Nanobody variants against a bacterial ribosomal subunit interface protein

Target, ribosomal subunit interface protein: MRVSIAARSFKASNKLQDYATTEVQRLKKYFDNIIDCDIILSYQKENKTCEILLTVYGTVLKAKDQKDDFYKSINSTVNKLEQQVKKYKQKMRKR

Starting nanobody: QWQLVESGGGLVQAGGSLRLSCTASGFTVSEYIMGWYRQTAGNEREWVAQILRVGYTDYADSVKGRFTISRDNAKNTVYLQMNSLKPEDTAVYYCATNGRIDGRYSEYWGQGTPVTVSS

This is the structural model for those sequences.
Amino acid sequence: MRVSIAARSFKASNKLQDYATTEVQRLKKYFDNIIDCDIILSYQKENKTCEILLTVYGTVLKAKDQKDDFYKSINSTVNKLEQQVKKYKQKMRKR
Amino acid sequence: QWQLVESGGGLVQAGGSLRLSCTASGFTVSEYIMGWYRQTAGNEREWVAQILRVGYTDYADSVKGRFTISRDNAKNTVYLQMNSLKPEDTAVYYCATNGRIDGRYSEYWGQGTPVTVSS
């Protein structure tokens, strides 16, 4: 799984980048064949948004959330993706 | 080493179209997240559009439906097709890549290409 992070109109700290990278590694627990993980961080005033796109075989899984803090928005977005990864894995098994 | 060169800016009437180009050297555009940004005098740079390594695109609400980001991997070039231009789109447009490069967050910016939209 190749992880990239893009911060729109700001410079993400090394601590924030390390947190985001560590959090998305939890998704490998549910599915080994994640190809790419693209993490998009942006903010507007108090709203700190995390959007994550996972490239898997045959599709892209996507989740997005915003909180008042990037650590919270990253965690919440990863939790949303966990549900999608589990559902995608079950679809693959039926084939 | 790594360079981004924007071109295609100019003066255009409202309702018109322009296509901006961003040619990269020193790296392959399809291996990184590429984006377009714009800046007016006295303001911070504003994100406009982005294309991910997998080819997925996203846009600021202010340009959605009017602007299209694309890339040509053979020419190592990213484009911004700007249609239905408004005076509010007047800015210097920058091509950029940012992300984790060699284990570190890095940013590379072009010099910018000015766009003026007259009413």

The site lay mainly on the target's strands and extended to a helix carrying Gln17 and Asp18. The binder's CDR2 met target Arg8, the acidic Asp36 and Asp38, and the hydrophobic Ile40 and Leu53, while CDR3 reached the first strand and the helix. Numbering is sequential along each chain and follows no antibody scheme. All structures and binding outcomes here were computed; none was measured. Each trial was compared with the parent sequence, the best design up to that point.

Trial 1. The replacements were Arg53 to Thr, Asp58 to Tyr and Tyr105 to Leu. Arg53 had formed salt bridges with target Asp36 and Asp38, Asp58 had paired with target Arg8, and Tyr105 had touched target Ala7, Lys11 and Gln17. The set was computed to be unfavorable. No reliable pose emerged, though lost charge pairing was a plausible cause.

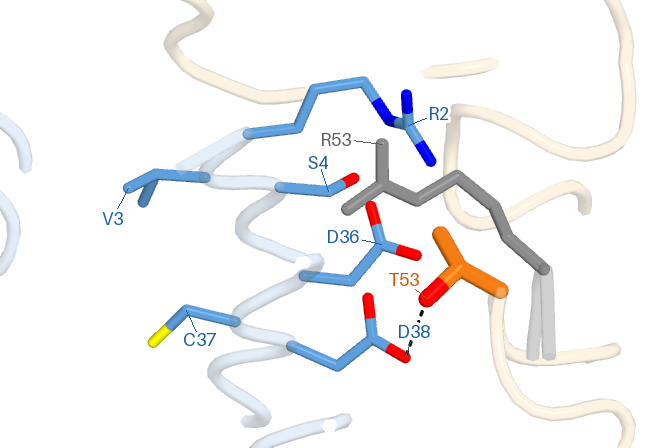
Arg53 to Thr near target Arg2, Asp36 and Asp38, with the old side chain gray, the new one orange and target residues blue. These views use one predicted model apiece and draw its polar contacts as dashes; the discussion ignores those that don't recur across predictions.

Trial 2. Asp58 to Glu, Asn98 to Ile and Glu107 to Leu were combined. Asp58 had paired with target Arg8, Asn98 had hydrogen-bonded to the target Ala7 backbone, and Glu107 had grazed target Phe10 and Lys11. The combination was expected to reduce affinity. Its pose was uncertain, and no single replacement could be blamed.

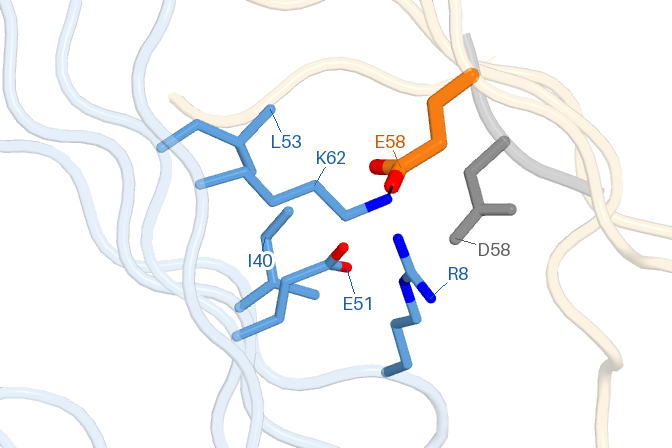
Asp58 to Glu near target Arg8, Glu51 and Lys62.

Trial 3. Arg100 to Ser altered a CDR3 residue that had touched target Ile5, hydrogen-bonded to target Gln17 and paired with target Asp18. It was predicted to be tolerated, without gain, and was not kept. Serine touched target Ile5 and made a backbone hydrogen bond with it, suggesting that the salt bridge was dispensable.

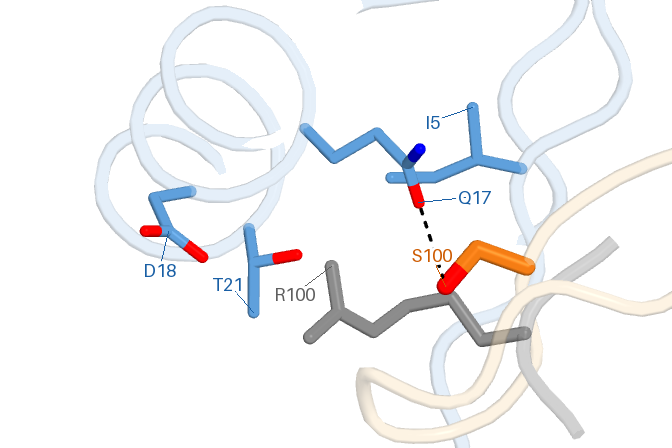
Arg100 to Ser near target Ile5, Gln17 and Asp18.

Trial 4. Ile33 to Glu accompanied Arg53 to Pro and Tyr56 to Ala. Ile33, in CDR1, had rested on target Ala6, Arg53 had engaged the target's acidic pair, and Tyr56 had lain against target Leu53 and Lys62. The set was predicted to be severely damaging. No dependable pose resulted; lost salt bridges, reduced packing or a proline-distorted loop could each have contributed.

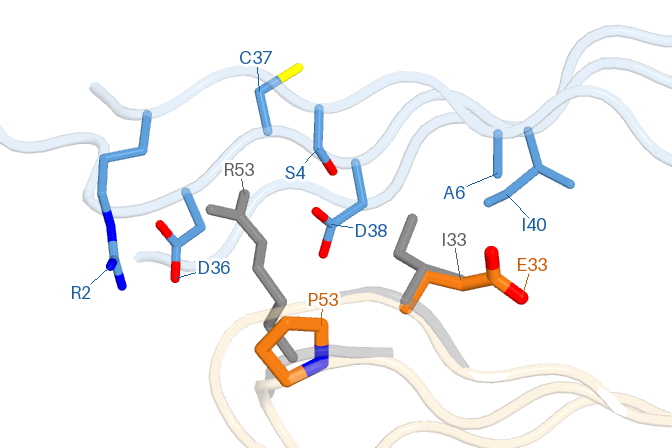
Arg53 to Pro and Ile33 to Glu, overlaid on the parent pose near target Ala6, Asp36 and Asp38.

Trial 5. Tyr56 to Leu replaced a CDR2 ring that had contacted target Leu53 and hydrogen-bonded to target Lys62. The change was computed to be neutral and was not adopted. Leucine only brushed target Leu53, while binder Ile33 gained contact with target Asp38. The tyrosine's hydrogen bond therefore seemed inessential.

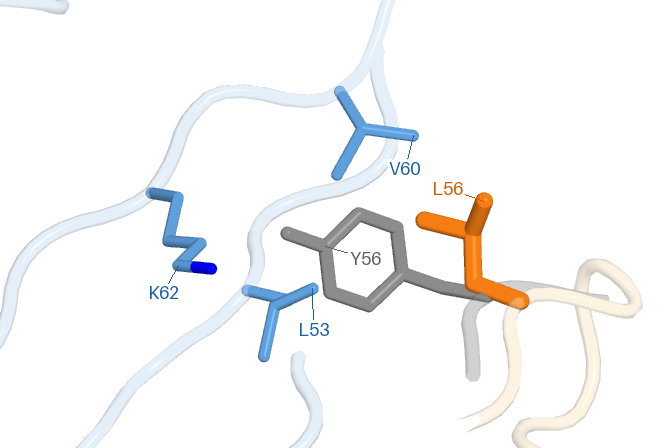
Tyr56 to Leu near target Leu53, Val60 and Lys62.

Trial 6. Val54 to Ser changed a CDR2 residue that had rested against target Thr55 and Val60. It was expected to enhance affinity and entered the parent sequence. Serine only grazed target Thr55, and binder Ile33 reached target Asp38. That contact had brought no net gain in trial 5, so the contacts did not explain the result; perhaps a small polar residue better suited the nearby acidic patch.

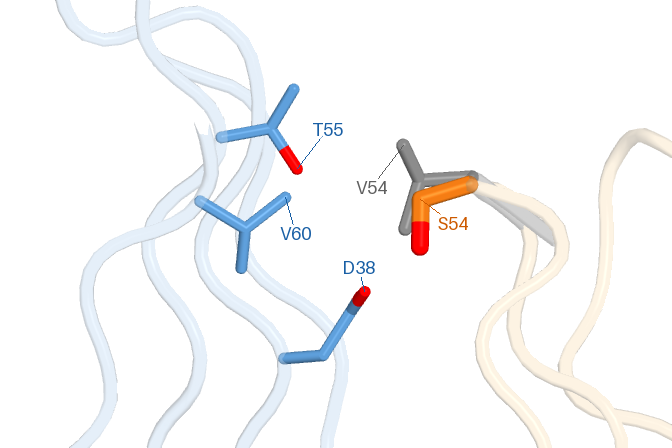
Val54 to Ser near target Asp38, Thr55 and Val60.

Trial 7. Arg100 to Tyr replaced the residue contacting target Ile5, Gln17 and Asp18. Predicted affinity was about unchanged, and the parent sequence stood. Tyrosine kept the backbone bond to target Ile5 and added a hydrogen bond to the target Ala12 backbone, while contacts elsewhere were traded. As with serine, a positive charge appeared unnecessary here.

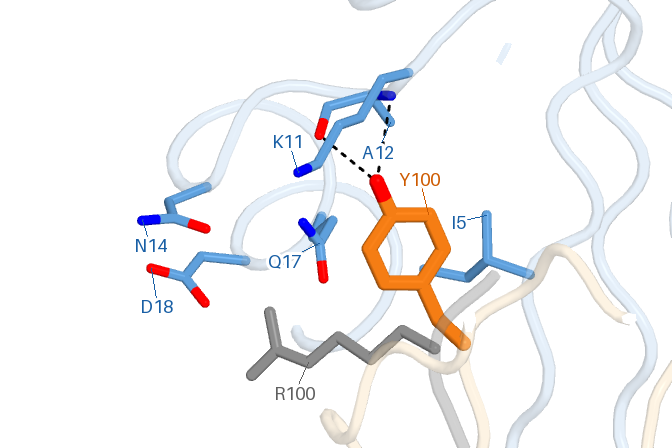
Arg100 to Tyr near target Ile5, Ala12 and Gln17.

Trial 8. Arg53 to Asp reversed the charge of a CDR2 residue that had paired with target Asp36 and Asp38 and hydrogen-bonded to target Ser4 and the target Arg2 backbone. This single replacement was computed to be strongly unfavorable. The binder could not be placed reliably, probably because a short carboxylate facing the acidic pair turned attraction into repulsion.

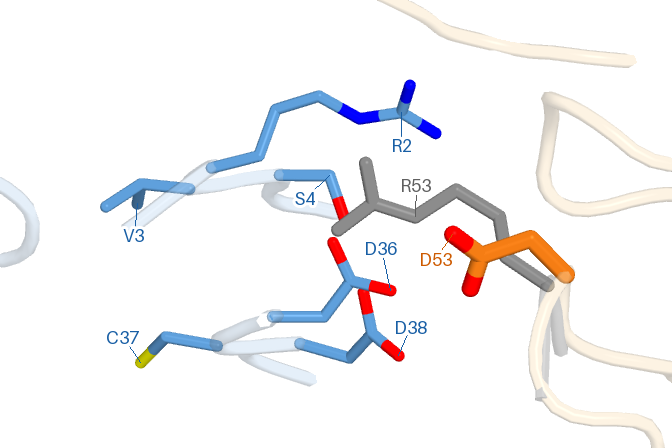
Arg53 to Asp, overlaid on the parent pose near target Arg2, Asp36 and Asp38.

Trial 9. Arg53 to Thr came with Asn98 to Phe and Arg100 to Ile. Arg53 had held the target's acidic pair, Asn98 had skimmed target Ile5 through Ala7, and Arg100 had contacted target Ile5, Gln17 and Asp18. Affinity was expected to fall sharply, and the pose was unresolved. Losing Arg53 was a likely contributor, although a bulky phenylalanine might also have crowded the strand.

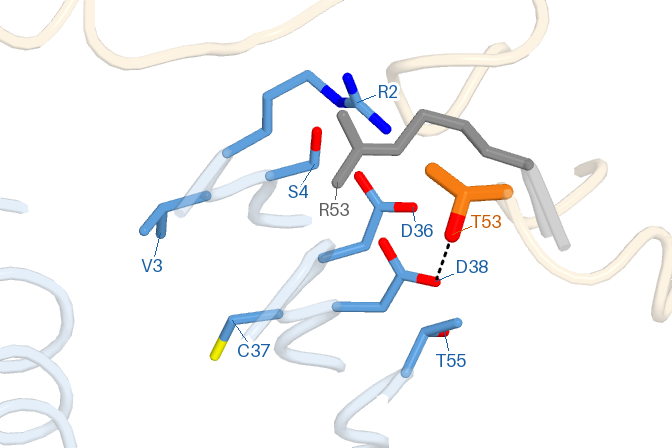
Arg53 to Thr near target Ser4, Asp36 and Asp38.

Trial 10. Tyr56 to Gln was paired with Asp102 to Tyr. Tyr56 had touched target Leu53 and Lys62; Asp102 had lain against target Arg2 and hydrogen-bonded to the target Val3 backbone. The pair was predicted to be very damaging. Without a trustworthy pose, weaker CDR2 packing could not be distinguished from disturbed strand pairing by CDR3.

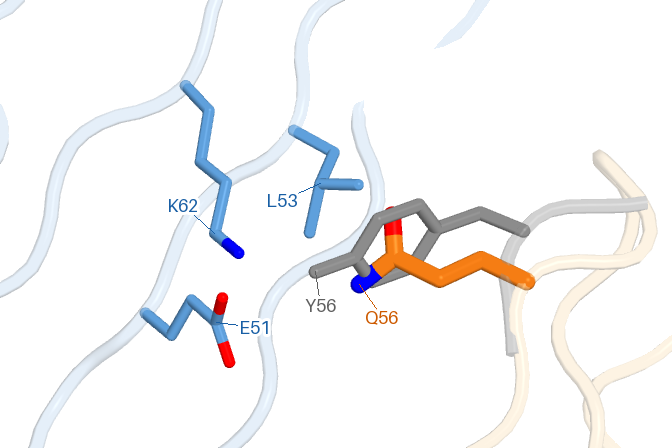
Tyr56 to Gln near target Glu51, Leu53 and Lys62.

Trial 11. Gln50 to Gly, Asp58 to Ser and Tyr105 to Ser each introduced a smaller residue. Gln50 and Asp58 had held target Arg8 by a hydrogen bond and a salt bridge, and Tyr105 had touched target Gln17. The computed effect was highly unfavorable. No clear pose was obtained, possibly because target Arg8 lost these polar partners together.

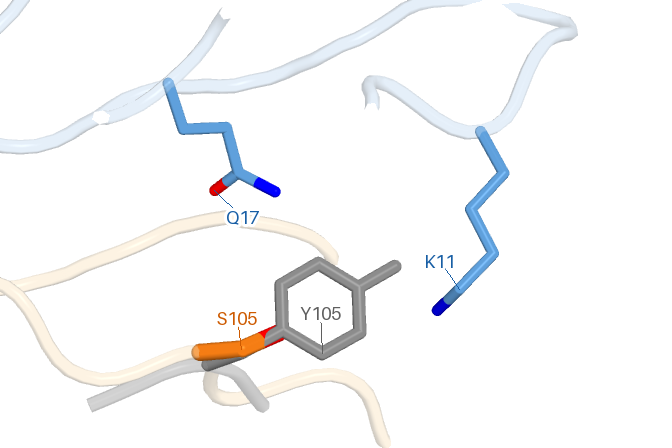
Tyr105 to Ser near target Lys11 and Gln17.

Trial 12. Arg100 to Asn and Ile101 to Asn changed CDR3 neighbors. Arg100 had contacted target Ile5, Gln17 and Asp18, and Ile101 had rested on target Ser4. The pair was predicted to be advantageous and was carried forward. Asn100 kept the backbone bond to target Ile5 and hydrogen-bonded to target Gln17, while Asn101 lightly touched target Val3 and Ser4. The pose shifted, moving binder Leu52 off target Leu53 and onto target Ile40. Compact amides may have suited this partly polar surface, but neither replacement was tested alone.

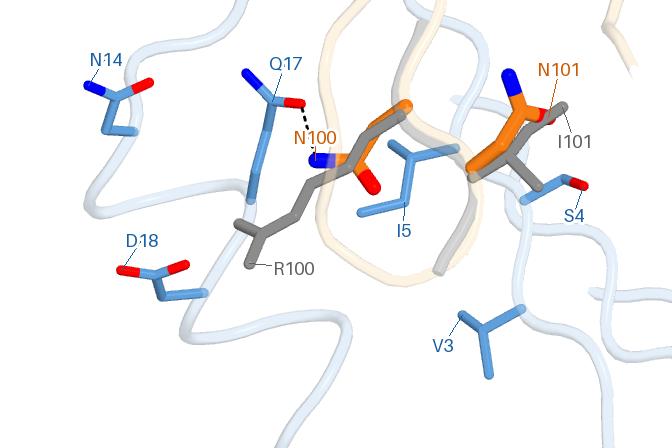
Arg100 to Asn and Ile101 to Asn near target Ser4, Ile5 and Gln17.

Trial 13. Leu52 to His replaced a CDR2 side chain lying against target Asp38 and Ile40. It was expected to reduce affinity. Histidine hydrogen-bonded to target Asp38 and touched target Ile40 and Leu53, but the pose moved and binder Ser54 lost its own bond to that aspartate. The new bond may not have repaid the cost of burying a polar ring.

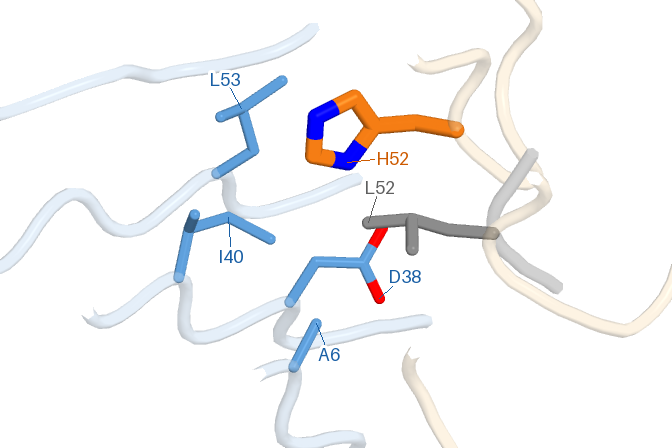
Leu52 to His near target Asp38, Ile40 and Leu53.

Trial 14. The replacements were Gln50 to Phe, Leu52 to Tyr and Glu107 to Thr. Gln50 had hydrogen-bonded to target Arg8, Leu52 had met target Asp38 and Ile40, and Glu107 had grazed target Lys11. Together they were computed to be strongly unfavorable. The pose was unreliable; the aromatic rings may have overfilled the space over the sheet.

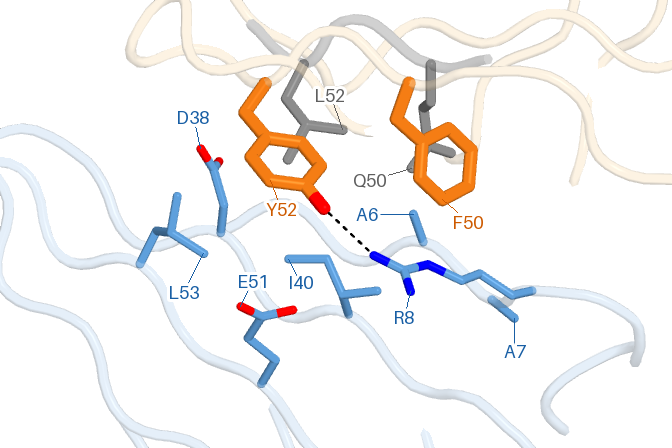
Leu52 to Tyr and Gln50 to Phe near target Arg8, Asp38 and Ile40.

Trial 15. Arg53 to Glu was combined with Tyr56 to Pro and Gly99 to Ala. In this parent sequence Arg53 had contacted target Arg2, Val3 and Ser4, Tyr56 had covered target Ile40 and Leu53, and Gly99 had brushed target Ile5. The set was predicted to be severely damaging and gave no dependable pose. An acid near the target's aspartates and a backbone-restricting proline were both plausible causes.

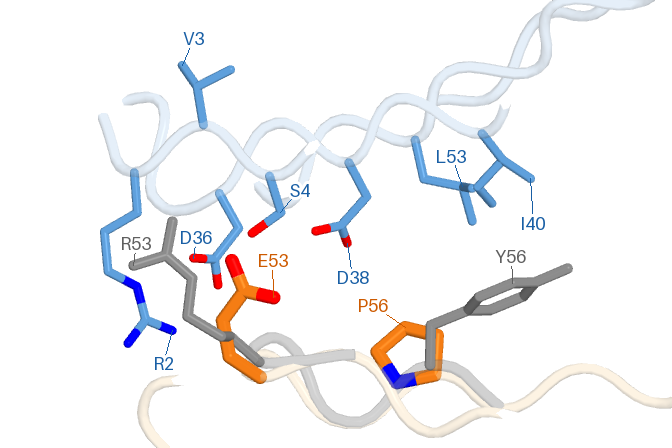
Arg53 to Glu and Tyr56 to Pro, overlaid on the parent pose near target Arg2, Asp38 and Leu53.

Trial 16. Ile33 to Leu came with Asp102 to Gln. Ile33 had sat on target Ser4 and Ala6, and Asp102 had bonded to the target Val3 backbone. The pair was expected to reduce affinity greatly. In a shifted pose, Leu33 retained only target Ala6 and Gln102 made no stable contact. Binder Arg53 paired with target Asp36 but lost its bonds to target Val3 and Ser4, suggesting a looser hold on the first strand.

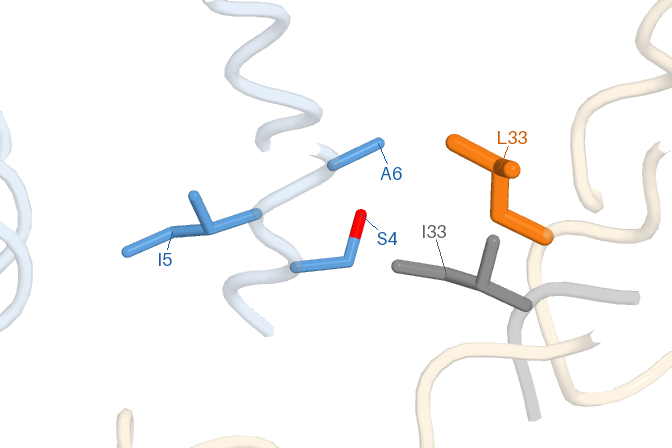
Ile33 to Leu near target Ser4, Ile5 and Ala6.

Trial 17. Leu52 to Val, Arg104 to His and Glu107 to Thr were made together. Leu52 had touched target Asp38 and Ile40; in CDR3, Arg104 had lacked a stable contact and Glu107 had grazed target Lys11. The set was computed to be favorable and was kept. His104 lay against target Asn14, Gln17 and Asp18, hydrogen-bonding to the aspartate. Val52 retained target Asp38, Thr107 made no lasting contact, and a pose shift brought binder Ile33 and Gln50 onto target Ile40. Helix contact and repacking over the sheet may both have helped, though neither was isolated.

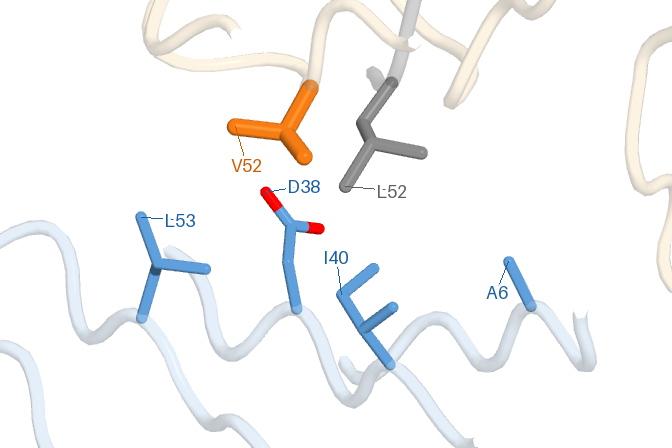
Leu52 to Val near target Ala6, Asp38 and Ile40.

The best design came from trial 17 and differed from the start by Val52, Ser54, Asn100, Asn101, His104 and Thr107. It had a confidently modelled interface and was predicted to be far more favorable than the starting nanobody.

Final sequence: QWQLVESGGGLVQAGGSLRLSCTASGFTVSEYIMGWYRQTAGNEREWVAQIVRSGYTDYADSVKGRFTISRDNAKNTVYLQMNSLKPEDTAVYYCATNGNNDGHYSTYWGQGTPVTVSS

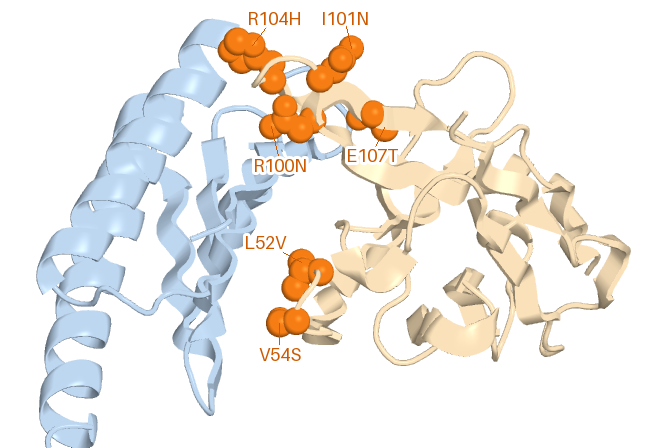
The whole final complex, with the target pale blue, the binder pale orange and side chains that differ from the start as orange spheres.

The predictions favored a binder that complemented the charges on the target's sheet: Arg53 facing target Asp36 and Asp38, and Gln50 and Asp58 holding target Arg8, with framework Trp47 alongside. Of these, only position 53 was tested alone. Packing came from binder Ile33 over target Ala6 and Ile40, a compact aliphatic residue at 52, and tyrosine at 56 near target Leu53, where leucine was also tolerated. Serine was preferred to valine at 54.

In CDR3, the best model placed His104 on the target helix and Tyr105 along the first strand, while position 100 accepted varied side chains capable of hydrogen bonding. The predictions argued against an acid at binder position 53 and histidine at 52. With less certainty, since these came in combinations, they also disfavored other losses of Arg53, large aromatics at 50 and 52, proline in CDR2, replacing Asp102, and removing the partners of target Arg8.